# Mutations in a nanobody directed at ParB

The nanobody covers a largely helical surface of the bacterial chromosome partitioning protein ParB, where nonpolar side chains lie among several glutamates. All structures and binding outcomes described here are predictions, with no experimental measurements behind them.

ParB sequence: MISKIGRFLDPIIVVRAQKPLEETVTYWTPNGHHRLSAMKTLGAKSITAIVVPEPSVAYQILALNTEKAHNLREKSLEVIRMYREFAHIGELGEDACVLEFEEPAFITLGLCYEARPRFSGGAYHPVLKRLDNFLTCSCREALKTRQERAKRLLELDDLIVEKVEALKARGLTSPYLKSFVVARVNPIRFRPKDAPPLSFDDAIDRMKTAAEKFTPDKIRTEDLAKSGGTPDEVE

Starting nanobody: QWQLVESGGGLVQAGGSLRLSCTASGFMVNRAFSGWYRQTAGNEREWVAFILPSGVTKYADSVKGRFTISRDNAKNTVYLQMNSLKPEDTAVYYCAAISRSQGEMSWGQGTPVTVSS

Computed backbone of the complex, before any changes:
């Protein structure tokens, strides 16, 4: 449990100052604030970083993460197409098809991608990995629950996108803007390690409440420079 | 291109047995969900039995205990052993398969089975 969060350490990307005006070597990170915050919450005294010599290299690495988000859409759509066929069979449980579905999140995200072709689901994937589970009833019965979970996630997405657009209207831009907002409203990020697990519905409700309270006007450019996560998917 | 070819259908007396075969090409049966559906005139196809890549089998309630699905990976063939046949089992039997990359069910041409009383 703790070790899972403490072991989930994709290195942050830092850029060393190219023309330093100071004697002290300094670094800045275009994407690492969320991971740095998580490690501080876990009590870590240091963090692993990849030092890149130039900002252009950092942005090339971020572009590779955009390809990972694109693969998420493709996988999720493949999974939900197959899922619908299995729902017609009637006696197949989701838990009998774990290899084929790969992750329970792909079912829920697949429904979101079907319903909203321009949906960008990458920001939610880390949250769903913690919240979603394979259901023990048949795919036909479970589809009802999956449709409700997708509906609730899309309702949350409406709020999140509204806040993202408000940030863009202030001139704040980043390929990680949606992930930044989702990270700020994520209730799992700050839970004590021995707190009971949140249900899917409870977690989404808490995220909706936090999204409503999220104040775009108080976000600074340096807050974005410290952020990281999955880049927004191209629409 | 995926192809599925059924054989083994025919006329049989109630209480008898038949073995249907489905030879696949274009994919490996042990990497796909493979199974059997059946259809009577004027009705929708209904599933009968399914075998998952893992080897797990599932059966419709109407055939449990009487029908057995299996596969032979060396021959790339899926079988349906139908025992204790009833007139209600009279239908056209279709082989079907799906995988994640295919996304849709692939169908054979069908093999008719008639169970006389």

Residues are numbered sequentially along each chain, without an antibody numbering scheme. All mutations are in the nanobody. Each variant is built on and compared with the baseline, the best design up to that point.

## Leu52 to Tyr

Leu52, in CDR2, rests against ParB Ala96. Mutation to Tyr is predicted to hurt binding. The variant has no reliable bound pose, so its contacts are unknown, but the aromatic ring may be too large for this position. Leu52 stays.

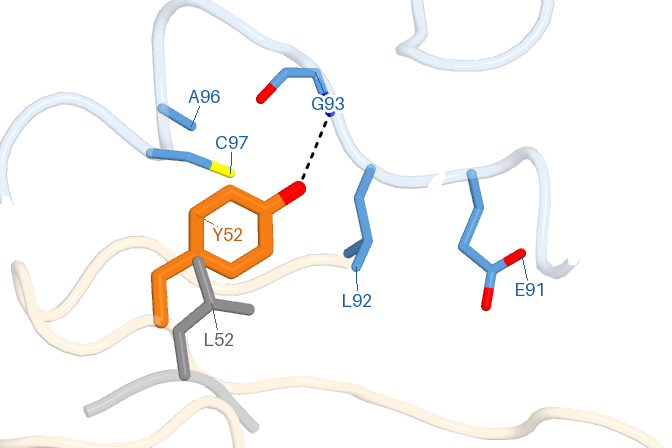
Leu52 to Tyr near ParB Leu92 and Ala96, with the old side chain gray, the new one orange and target residues blue. The close-ups each come from a single predicted structure, whose polar contacts are dashed; the text follows the consensus of the predictions, so the two can differ.

## Gly103 to Pro

Gly103, in CDR3, only grazes ParB Arg81. For the Pro variant, the computed strength of binding grows. Pro103 packs against ParB Glu78 and Arg81. Elsewhere, nanobody Arg100 gains contact with ParB Glu100, and nanobody Lys58 leaves ParB Leu92. The ring probably supplies surface that glycine lacks and may stiffen the loop. This variant becomes the baseline.

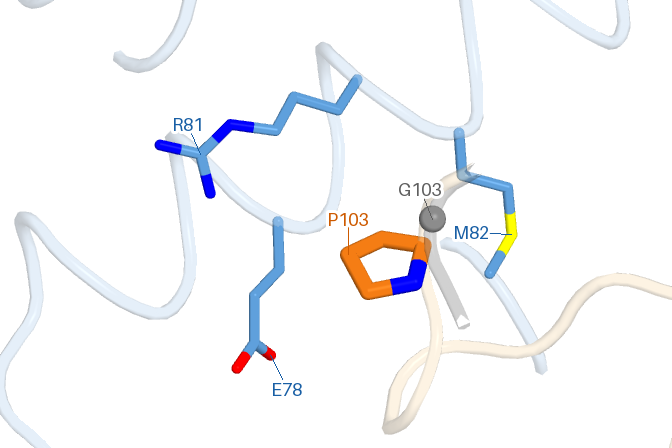
Gly103 to Pro beside ParB Glu78, Arg81 and Met82.

## Ile98 to Gln

Ile98, in CDR3, sits against ParB Met82, Glu85 and Phe86. In short, Gln here likely means far worse binding. No dependable complex emerges, plausibly because a polar amide is a poor partner for methionine and phenylalanine. The baseline keeps Ile98.

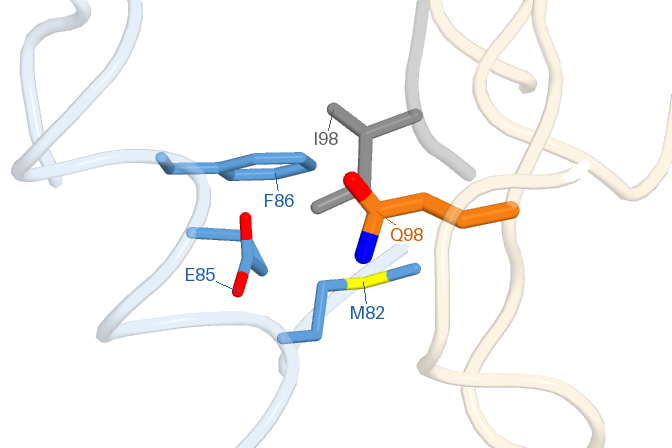
Ile98 to Gln with ParB Met82, Glu85 and Phe86.

## Pro53 to Ile

Pro53, in CDR2, contacts ParB Glu100. Mutation to Ile is predicted to be strongly affinity-enhancing. Ile53 packs against both ParB Leu99 and Glu100 and forms a backbone hydrogen bond to the latter. Nanobody Leu52 also reaches that glutamate, while nanobody Arg100 leaves it and approaches the like-charged ParB Lys75. Unlike proline, isoleucine has a backbone NH to donate, which together with the wider packing may explain the gain. Ile53 is carried forward.

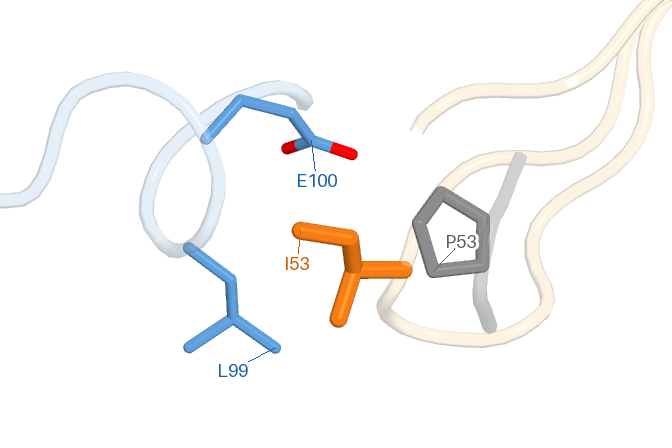
Pro53 to Ile beside ParB Leu99 and Glu100.

## Met28 to Leu

Met28, in CDR1, has no stable contact with the target. Its mutation to Leu rates as neutral for modelled binding. Leu28 meets ParB Tyr59, Gln60 and Ala63, nanobody Asn76 also touches that tyrosine, and nanobody Arg31 forms a salt bridge with ParB Glu67. These contacts lie outside the main site and bring no evident benefit. Met28 is retained.

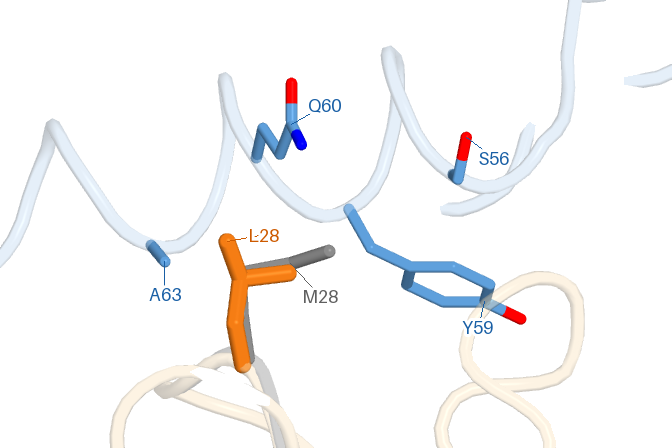
Met28 to Leu near ParB Tyr59, Gln60 and Ala63, with the old binder laid onto the new pose.

## Leu52 to Ala and Glu104 to Arg

Leu52 now contacts ParB Leu92, Ala96 and Glu100, while Glu104 in CDR3 brushes ParB Arg81. With Ala and Arg in their places, predicted binding stays about level. Ala52 only skims ParB Ala96 and Glu100, and Arg104 scarcely reaches ParB Glu85. Nanobody Phe33 gains ParB Leu92 and Glu100 and nanobody Ser54 gains ParB Leu99, although Pro103 loses ParB Glu78. Neighbors may therefore compensate for the smaller side chain. Neither mutation is kept.

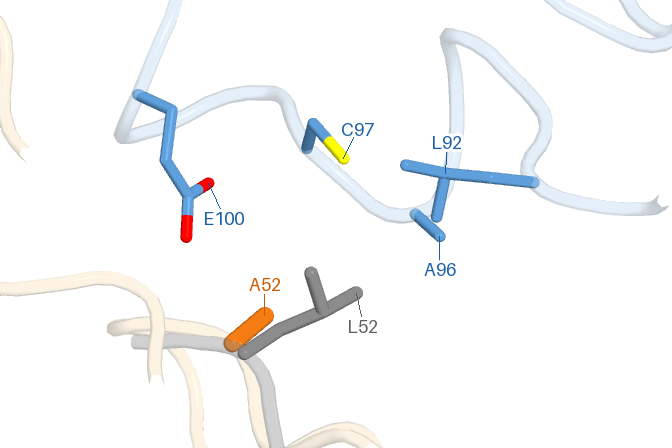
Leu52 to Ala with ParB Leu92, Ala96 and Glu100.

## Ile98 to Glu

This variant places Glu where Ile98 meets ParB Met82, Glu85 and Phe86. When evaluated computationally, the mutation hurts binding severely. Glu98 still packs against Met82 but loses Phe86 and lies near the negative charge of Glu85. Nanobody Arg100 and Pro103 lose ParB Met82 and Glu78, respectively. Repulsion probably contributes, but uncharged Gln also fares badly, suggesting a need for nonpolar packing. Ile98 stays.

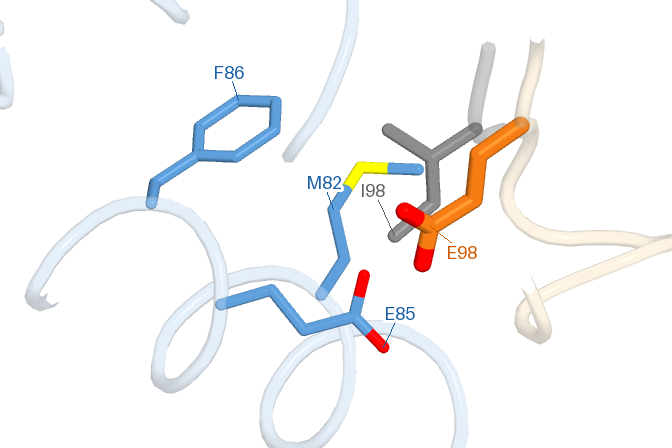
Ile98 to Glu with ParB Met82, Glu85 and Phe86.

## Arg100 to Glu

Arg100, in CDR3, lies against ParB Val79 and Met82, near ParB Lys75, and forms a salt bridge with ParB Glu102. For the Glu variant, the expected strength of binding shrinks. The packing disappears, and the salt bridge gives way to two nearby negative charges, either of which could account for the decline. The baseline is unchanged.

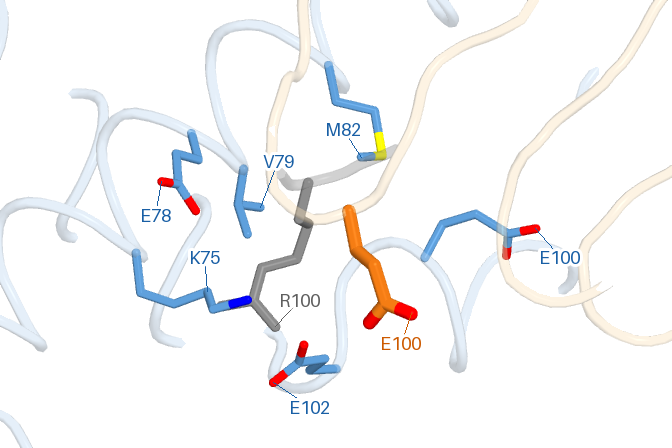
Arg100 to Glu among ParB Lys75, Val79, Met82 and Glu102.

## Arg100 to Ile and Met105 to Phe

Here Ile replaces the salt-bridging Arg100, and Phe replaces Met105, a CDR3 residue in marginal contact with ParB Glu85. In brief, the prediction is better binding. Ile100 packs against ParB Val79, Phe101 and Glu102, and Phe105 settles on ParB Glu85. Nanobody Phe33 gains ParB Leu92 and Glu100, while nanobody Leu52 loses that leucine. Nonpolar packing apparently makes up for the salt bridge, though neither mutation can be credited alone. Both enter the baseline.

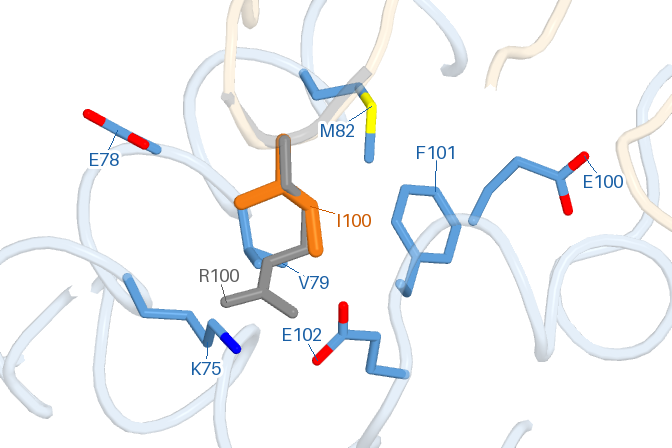
Arg100 to Ile near ParB Val79, Phe101 and Glu102, with the old binder laid onto the new pose.

## Arg31 to His

Arg31, in CDR1, makes no lasting target contact in the baseline. Mutation to His is computed to be affinity-neutral. His31 likewise finds no steady partner, which probably explains the indifference. Arg31 remains.

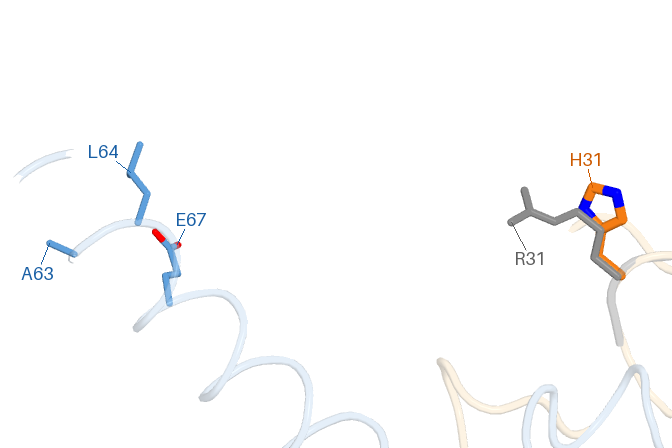
Arg31 to His with ParB Ala63, Leu64 and Glu67.

## Phe33 to Gln and Ile98 to Phe

Phe33, in CDR1, contacts ParB Phe86, Ile89, Leu92 and Glu100, and Ile98 covers ParB Met82, Glu85 and Phe86. Changing them to Gln and Phe amounts to a heavy loss for predicted binding. The variant cannot be placed on ParB with confidence. Gln may remove central hydrophobic contacts and Phe may crowd its site, but their effects cannot be separated. Both are discarded.

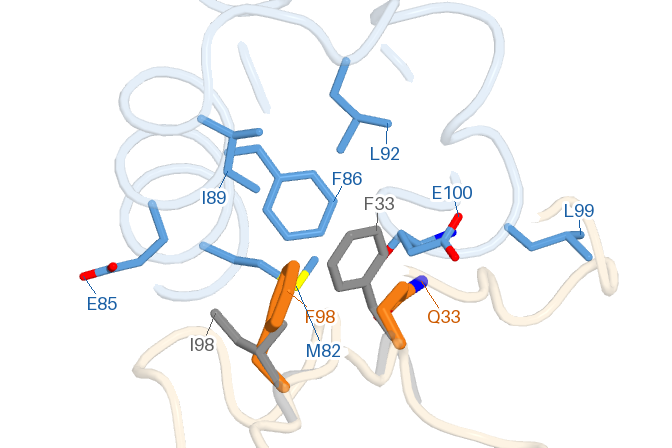
Phe33 to Gln and Ile98 to Phe, laid onto the earlier design's pose, near ParB Met82, Phe86 and Ile89.

## Ser54 to Ile and Ser101 to Thr

Ser54 in CDR2 lightly touches ParB Leu99, as Ser101 in CDR3 does ParB Glu78. With Ile and Thr substituted, modelled binding goes down. Ile54 packs against Leu99, Thr101 has no stable contact, and nanobody Glu104 gains a salt bridge with ParB Arg81. These contacts do not explain the decline. Both serines stay.

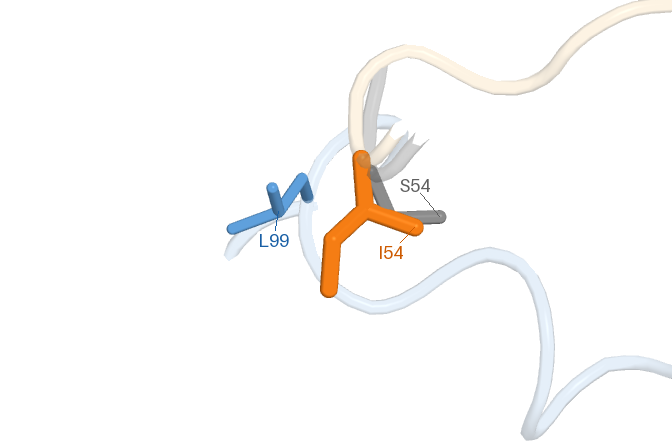
Ser54 to Ile beside ParB Leu99.

## Ile53 to Leu and Pro103 to His

Ile53 contacts ParB Leu99 and Glu100, with its backbone hydrogen bond, while Pro103 now rests on ParB Glu78, Arg81 and Met82. Replacing them with Leu and His is predicted to hurt binding greatly. No trustworthy pose results. Altered branching in CDR2 or a bulkier residue in a looser CDR3 could be responsible. The baseline stands.

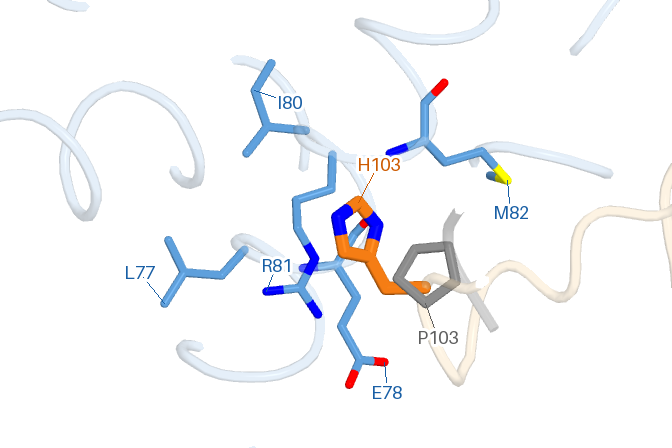
Pro103 to His, laid onto the earlier design's pose, near ParB Glu78, Arg81 and Met82.

## Ser54 to Tyr and Pro103 to Gln

Ser54, at the edge of ParB Leu99, becomes Tyr, and Pro103, on the helix bearing ParB Arg81, becomes Gln. The computed strength of binding shrinks sharply, again without a reliable pose. Both variants that remove Pro103 fare badly, which suggests that the proline matters, although each carries a second mutation. Neither change is adopted.

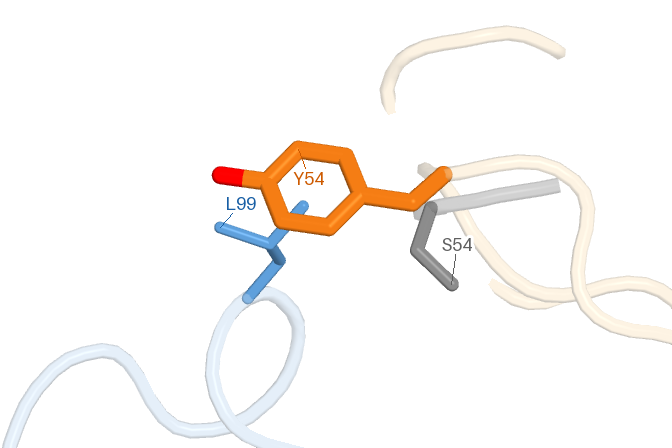
Ser54 to Tyr, laid onto the earlier design's pose, beside ParB Leu99.

## Phe50 to Met

Phe50, in CDR2, leans on ParB Ile89. For Met at this position, the expectation is worse binding. Met50 touches both ParB Ile89 and Leu92, but nanobody Phe33 loses ParB Leu92 and Glu100. The rigid ring may help position Phe33 in a way that flexible methionine cannot. Phe50 is retained.

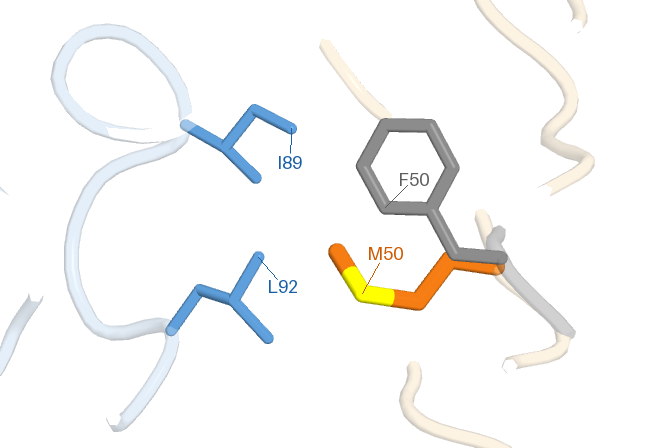
Phe50 to Met with ParB Ile89 and Leu92.

## The highest-ranked design

The best design combines Pro53 to Ile, Arg100 to Ile, Gly103 to Pro and Met105 to Phe. Its predicted binding is far better than that of the start, and its interface is modelled with confidence.

Final nanobody: QWQLVESGGGLVQAGGSLRLSCTASGFMVNRAFSGWYRQTAGNEREWVAFILISGVTKYADSVKGRFTISRDNAKNTVYLQMNSLKPEDTAVYYCAAISISQPEFSWGQGTPVTVSS

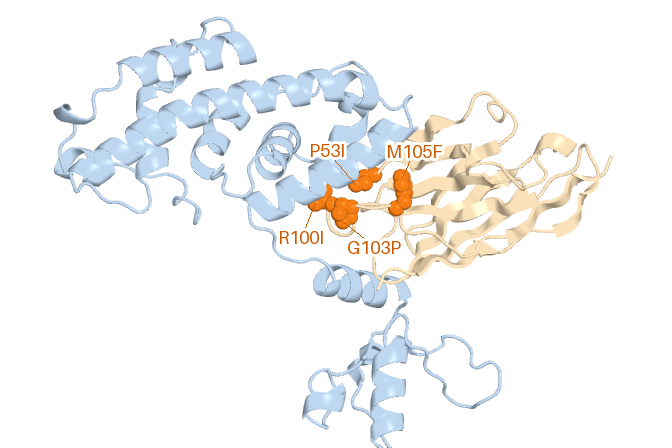
The final complex, with ParB pale blue, the nanobody pale orange and side chains that differ from the start as orange spheres.

## What ParB asks of a binder

Despite the many glutamates on this surface, the predictions favor nonpolar side chains of suitable shape. At the center, aromatic Phe33 and Phe50, with framework Trp47, surround ParB Ile89, while aliphatic Ile98 covers ParB Met82 and Phe86. In CDR2, Ile53 offers both packing and a backbone hydrogen bond to ParB Glu100. In CDR3, the models prefer compact Pro103 against the helix, along with the pairing of Ile100 near ParB Val79 and Phe105 on ParB Glu85.

The predictions disfavor polar or acidic residues at nanobody position 98, an acid at 100, Tyr at 52 and Met at 50. Paired mutations also caution, less directly, against replacing Phe33, Ile53 or Pro103, or enlarging Ser54. Extra peripheral contacts alone do not ensure better predicted binding.